Interviewer: The target is a winged helix DNA-binding protein from Solirubrobacterales, with this sequence: MARGRKALTDRDWLFGSRPRRLALEALFAEPGRRWSKAALARAAEVSPHGGIDEHVAGFTRIGLLTDDGDGLRLADPMPAYAASLRGLLGELQRVRD

The starting design is a 63-residue minibinder: SRRRRRIRRALAPLKFAFIQYVVDNPEADEEALRSFAAQFPEVPDEDKARALRIFRKLKKLRQ

The two are predicted to dock like this:
Amino acid sequence: MARGRKALTDRDWLFGSRPRRLALEALFAEPGRRWSKAALARAAEVSPHGGIDEHVAGFTRIGLLTDDGDGLRLADPMPAYAASLRGLLGELQRVRD
Amino acid sequence: SRRRRRIRRALAPLKFAFIQYVVDNPEADEEALRSFAAQFPEVPDEDKARALRIFRKLKKLRQ
């Protein structure tokens, strides 16, 4: 059975979905990397055919990502909440669901 | 549905604001966090309660 049809884990709920949480983890693991949508989709375990588009749009809207046509990158300087977000992601990996 | 989209949009600001608030206010208790969440009246009480449960788990880990 697909896990995505049931209640989200606390980690996935807080960050919006499993793909969004995985994408955030990937971005924070390589903060200076330029990403294609396809590469980020693979890290988020979604279809490369538009599976990441809503998440990229959301990250861009809140100022976390920039897109200059050569790739997607974490904003530099990052918004003040970004360090807190990374820290909470790490802590929540240790929390039982 | 339009209602679910509105709820999801309202909830996202709470989640980001919640993260920032918890980091900026390490001494905040549950009452303070509950008062903070009240600033987001469009977020369902169920979702606010879940955010508070996550907060309790985080406080426990940090001890």

How does it sit?

Designer: Binder helices 1 and 3 cover a hydrophobic patch around the target's W13, L14, F15 and L88. At its edges, binder R50 and K57 form salt bridges with target D10, and binder R62 pairs with target E91. All structures and changes in binding here are computed predictions, unconfirmed by measurement. Each candidate carries mutations to the parent, the best binder so far.

Interviewer: Take R50K+L58F. R50 also touches target W13 and hydrogen-bonds to the target's L8 backbone, while L58 rests against target L88, E91 and L92.

Designer: The pair is predicted to be deleterious, and no reliable bound structure emerges. Lysine may not reproduce arginine's hydrogen bonds, or phenylalanine may crowd the site.

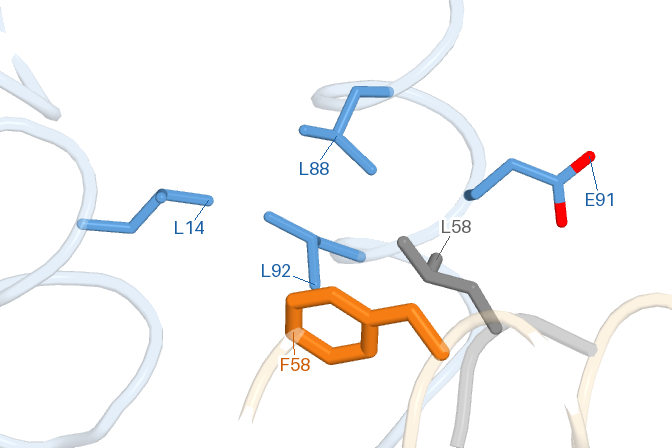
L58F beside target L14, L88, E91 and L92, with the old side chain gray, the new one orange and target residues blue. In every panel, a dashed line is a polar contact in that particular model; only those that persist from model to model count as bonds in the text.

Interviewer: What about L58V+K60A? That changes the same leucine and a lysine with no lasting target contact.

Designer: It is predicted to be neutral, so the parent stays. V58 keeps target L88 and L92 but not E91. Binder F55 gains target L88, while binder F18 loses target L14. A smaller aliphatic residue seems tolerable here.

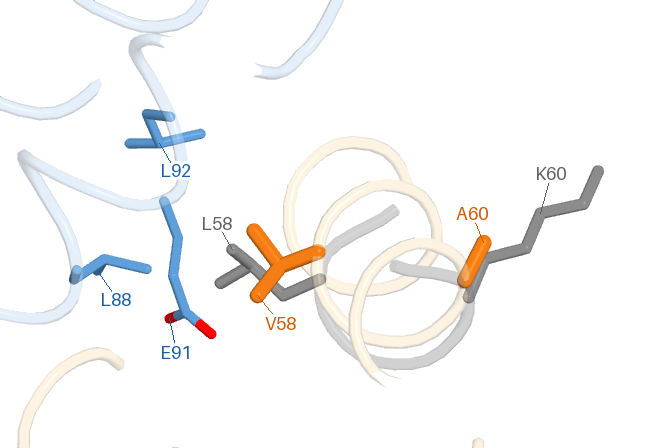
L58V+K60A, with target L88, E91 and L92.

Interviewer: In V23Y+A37L, the valine touches target S84, and the alanine, on helix 2, makes no steady contact.

Designer: This candidate is expected to be a much stronger binder and becomes the parent. Y23 spans target A83, S84 and G87, whose small size probably leaves room for a ring. Binder F16 gains target L85 and binder L61 gains target E91, though binder L11 and A51 leave target W13. L37 stays off the target, so tyrosine is the likelier cause, but the pair doesn't separate them.

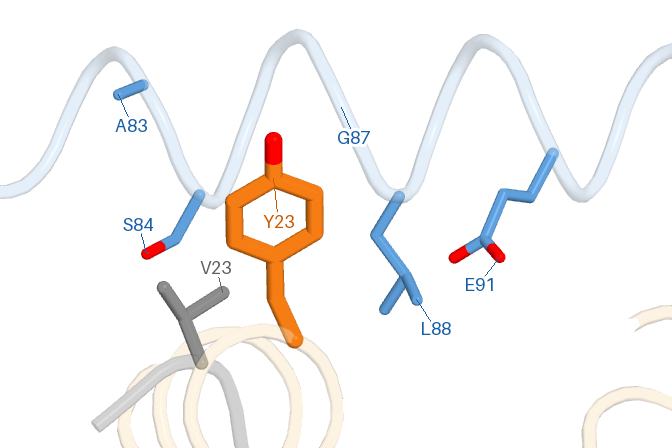
V23Y, with target A83, S84, G87, L88 and E91.

Interviewer: On that parent, how does F18L+L61M fare? F18 meets target L14, and L61 meets target E91, R94 and V95.

Designer: By the model, it is far less likely to bind. Its placement is uncertain, so I can only infer that losing the ring, or introducing a more flexible methionine, loosens the packing.

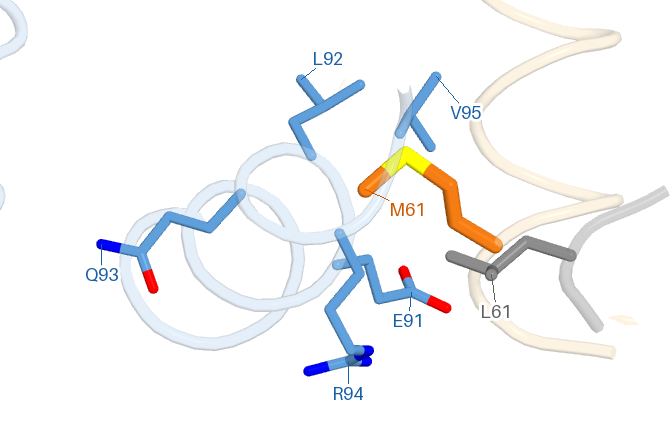
L61M laid onto the parent's pose, near target E91, R94 and V95.

Interviewer: Y23F+R50K changes the ring over target S84 and the arginine paired with target D10.

Designer: Much weaker binding is predicted, with no dependable pose. Both mutations are conservative, yet the tyrosine hydroxyl, the arginine guanidinium group or both may matter.

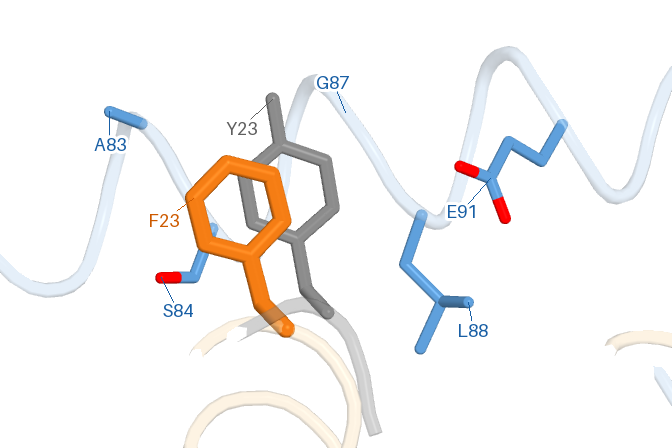
Y23F, with target A83, S84 and G87.

Interviewer: And D47N+R50M? Both original residues touch target W13 from helix 3.

Designer: That is predicted to be strongly deleterious. The model cannot place the binder confidently. Methionine retains a long chain but cannot form a salt bridge with target D10, which may contribute.

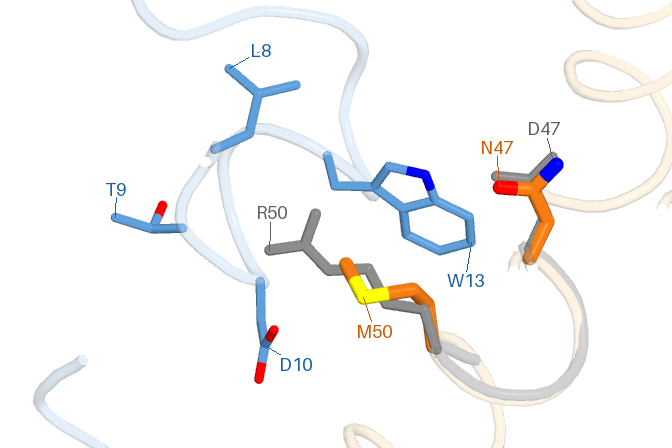
D47N+R50M, with target L8, T9, D10 and W13.

Interviewer: Y23L+L58K replaces the ring along target A83 to G87 and the leucine against target L88 and L92.

Designer: A far weaker binder is expected, and its contacts are unresolved. Lysine would bring a charge beside the target's leucines, and L23 may cover less surface than the ring.

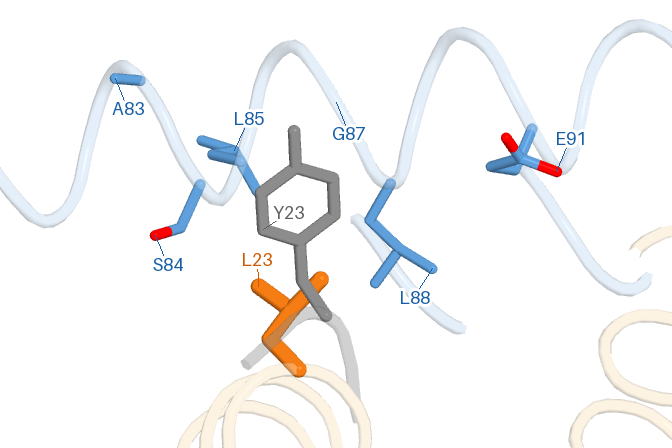
Y23L, with target A83, S84, G87 and L88.

Interviewer: What happens with R50Y+R62E? Those arginines pair with target D10 and E91, respectively.

Designer: Predicted binding falls sharply, leaving no trustworthy pose. Neither replacement can form the original salt bridge, and E62 might repel target E91.

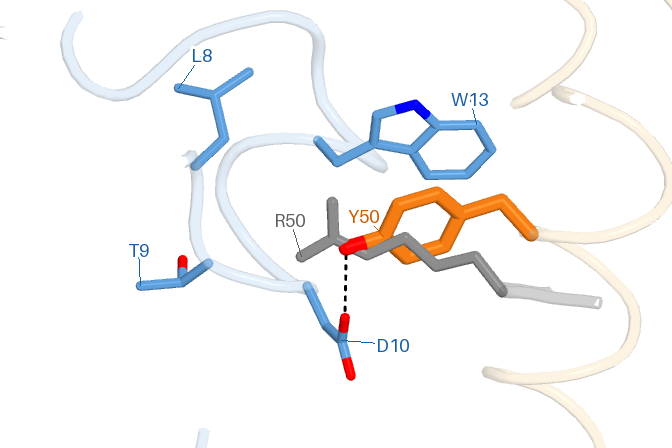
R50Y, with target L8, T9, D10 and W13.

Interviewer: R50W+L58F puts aromatics where the binder meets target D10 and W13, and target L88 and L92.

Designer: The model makes it much less likely to bind and offers no clear arrangement. Bulk probably cannot replace arginine's polar bonds, though F58 could also fit poorly.

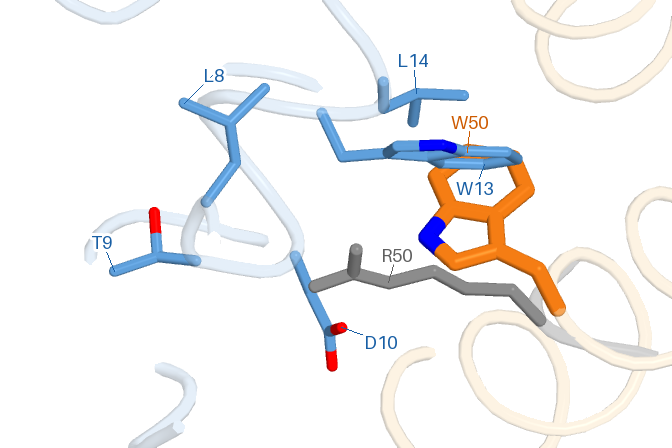
R50W laid onto the parent's pose, near target L8, D10, W13 and L14.

Interviewer: How about Y23N+R50I, at the contacts with target A83, S84 and G87, and with target L8, D10 and W13?

Designer: It is predicted to bind far more weakly. N23 touches only target S84, hydrogen-bonding to its backbone, and I50 keeps only target W13. Binder D47 gains a hydrogen bond to that tryptophan, but the gains apparently don't offset the lost ring coverage and arginine bonds.

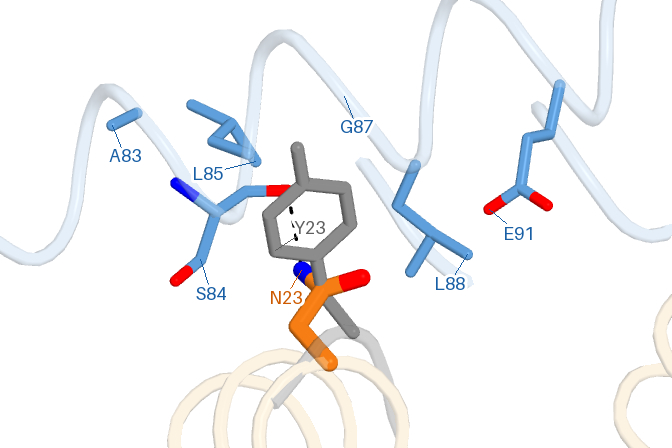
Y23N, with target A83, S84, L85 and G87.

Interviewer: D47L+R50A changes the aspartate beside target W13 and the arginine reaching target L8 and D10.

Designer: The predicted effect is severely deleterious. No bound structure is convincing, but alanine plainly lacks arginine's reach and charge. Leucine's share is unknown.

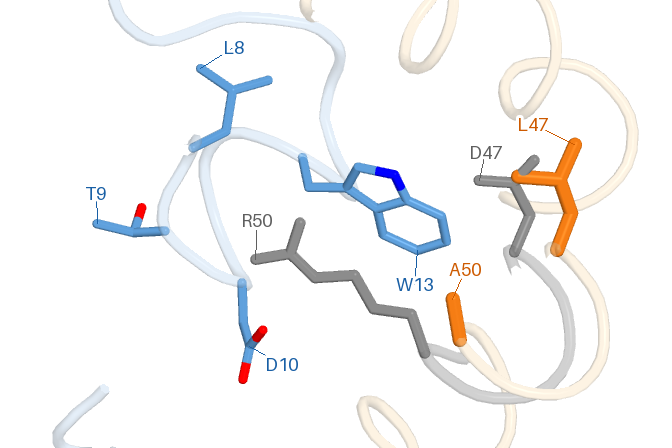
D47L+R50A laid onto the parent's pose, near target L8, D10 and W13.

Interviewer: Consider Y23N+E27D. Y23 lies over target S84 and its neighbors, while E27 is in a binder loop without steady target contact.

Designer: This one is expected to be a much weaker binder. N23 again bonds to the target's S84 backbone but misses A83 and G87. Despite new hydrogen bonds elsewhere, binder F16 and I19 lose some packing, and binder K57 loses its salt bridge. Since D27 remains off the target, I suspect the missing ring.

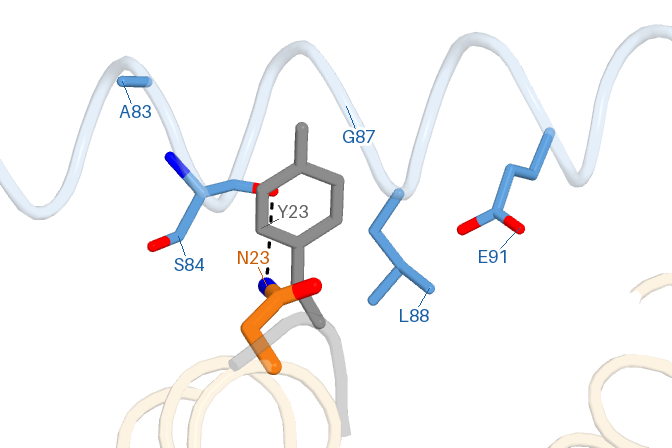
Y23N, with target A83, S84, G87 and L88.

Interviewer: In Q20E+R50Y, the glutamine touches target Y81 and S84, and the arginine pairs with target D10.

Designer: Binding becomes far less likely in the model, with no settled pose. Losing the salt bridge is a plausible cause, as is partly burying a charge at binder position 20.

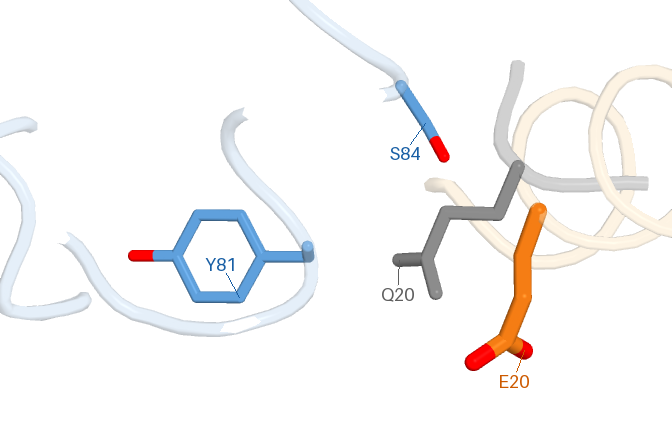
Q20E laid onto the parent's pose, near target Y81 and S84.

Interviewer: Y23V+D24N restores the starting valine where tyrosine covers target A83, S84 and G87. D24 has no stable target contact.

Designer: It is predicted to bind much more weakly. V23 reaches only target S84, and N24 adds no contact. Binder L37 is still present, which supports tyrosine as the source of the earlier gain, although D24N could contribute to this loss.

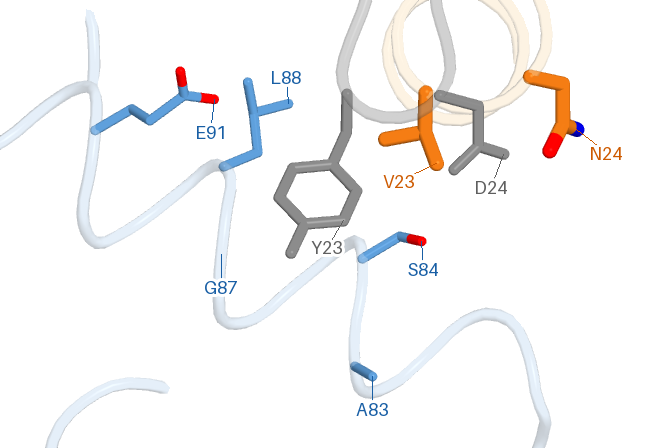
Y23V+D24N, with target A83, S84 and G87.

Interviewer: What of K15I+R50K? K15 lies against target W13 and L14 and hydrogen-bonds to the W13 backbone. R50 touches that tryptophan too.

Designer: Together they are predicted to be highly deleterious, and the binder's position is unclear. Isoleucine's side chain cannot donate a hydrogen bond, and positive charge alone may be insufficient at binder position 50.

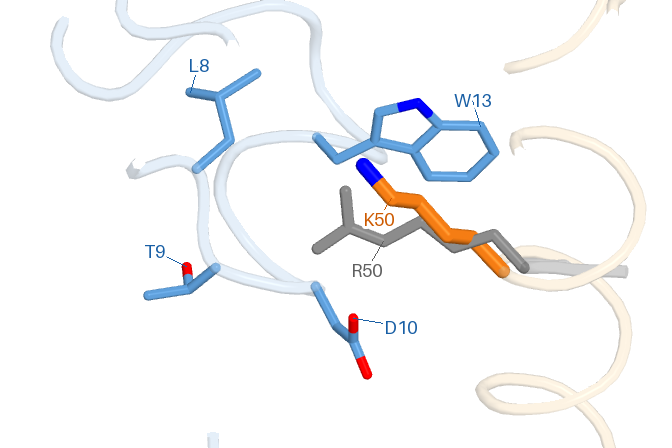
R50K, with target L8, T9, D10 and W13.

Interviewer: K15E+Q20F alters that lysine at target W13 and the glutamine at target Y81 and S84.

Designer: A much weaker binder is expected. The pose shifts: E15 meets target F15 and forms a salt bridge with target R20, F20 touches target Y81, and binder D47 pairs with target R5. These new pairings seem not to repay the lost backbone bond and disturbed helix 1 packing.

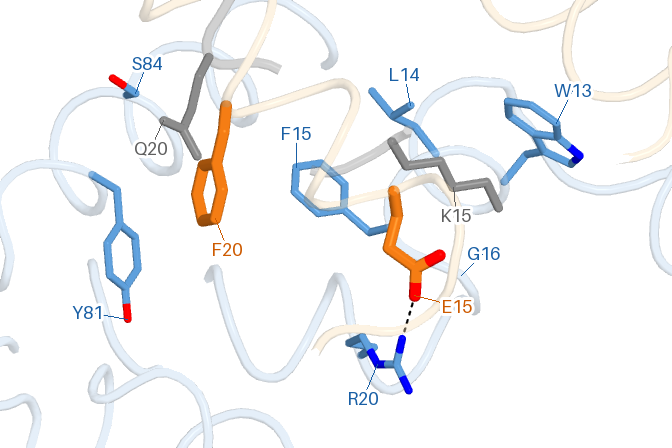
K15E+Q20F, with target W13, F15, R20, Y81 and S84.

Interviewer: And I19V+L61F? I19 nestles among target L14, F15, S84, L85 and L88, while L61 touches target E91, R94 and V95.

Designer: The prediction is far weaker binding. V19 loses target F15, and F61 loses target E91. Removing a methyl group could leave a central cavity, but these modest contact changes don't fully explain so large a drop.

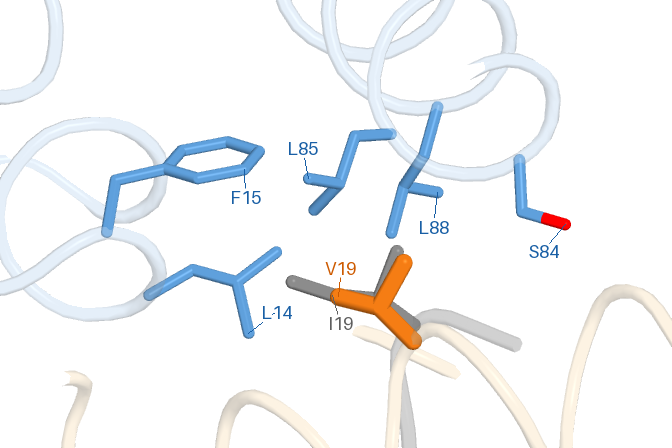
I19V, with target L14, F15, S84, L85 and L88.

Interviewer: L58I+L61E changes the helix 3 leucines lying along the target from L88 to V95.

Designer: This candidate is predicted to bind more tightly and becomes the parent. I58 keeps target L88 and L92, E61 keeps target R94 and V95, and both leave target E91. Binder L11 regains target W13, while binder Q20 loses target Y81. Glutamate may suit the positive charge of target R94, although no salt bridge appears, and neither mutation can be credited alone.

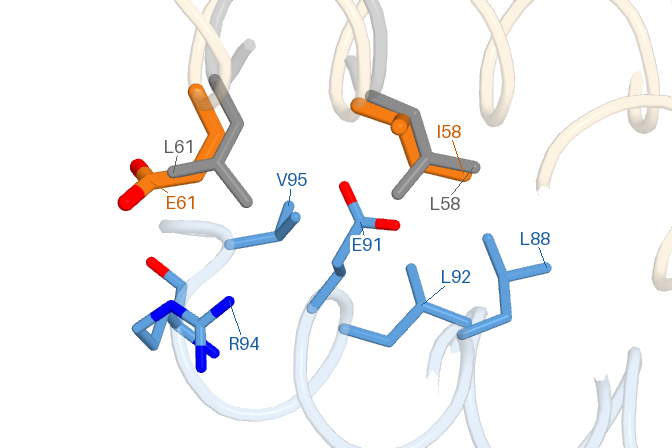
L58I+L61E, with target L88, E91, L92, R94 and V95.

Interviewer: How does K15H+D24Q compare with that parent? K15 bonds to the target's W13 backbone, and D24 lacks a steady partner there.

Designer: It is much less likely to bind, by the model. H15 hydrogen-bonds to the backbones of target W13 and L14, and Q24 grazes target S84. However, binder L11, Q20 and V22 lose contacts, so accommodating histidine may disturb packing along the helix.

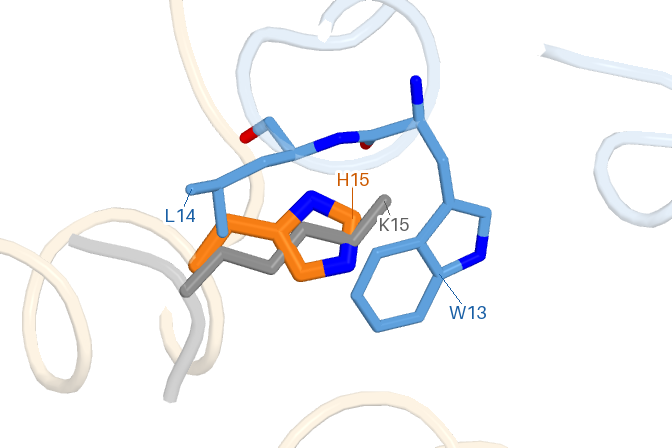
K15H, with target W13 and L14.

Interviewer: Which design comes out best overall?

Designer: The one carrying V23Y+A37L+L58I+L61E, predicted to bind far more tightly than the start: SRRRRRIRRALAPLKFAFIQYVYDNPEADEEALRSFLAQFPEVPDEDKARALRIFRKIKKERQ

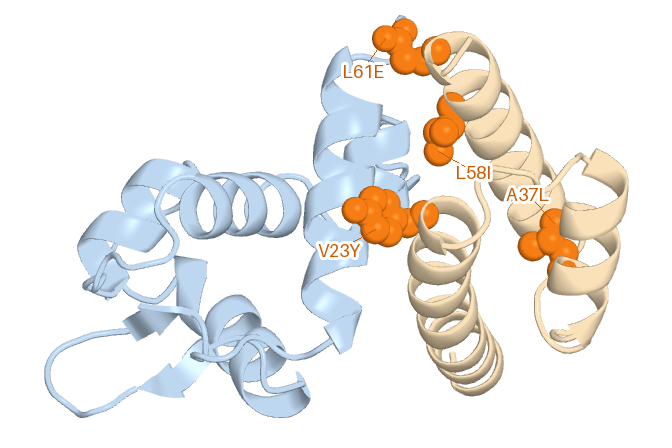
The final complex, with the target pale blue, the binder pale orange and side chains that differ from the start as orange spheres.

Interviewer: So what does this target want from a binder?

Designer: Because the mutations come in pairs, preferences at single positions are inferences. On binder helix 1, the predictions favor tyrosine at 23 over the target's small A83, S84 and G87, isoleucine at 19 in the hydrophobic center, phenylalanine at 18 against target L14, and lysine at 15 reaching the target's W13 backbone.

On helix 3, they favor arginine at 50, which combines a salt bridge, a backbone hydrogen bond and packing against tryptophan. Every candidate replacing it is predicted to be weaker, even with lysine. Position 58 suits a branched aliphatic side chain, position 61 accepts glutamate beside target R94, and binder K57 and R62 complement target D10 and E91.

The predictions argue against shrinking binder positions 19 or 23, putting a charge or an aromatic ring at 58, and trading close packing for extra polar bonds.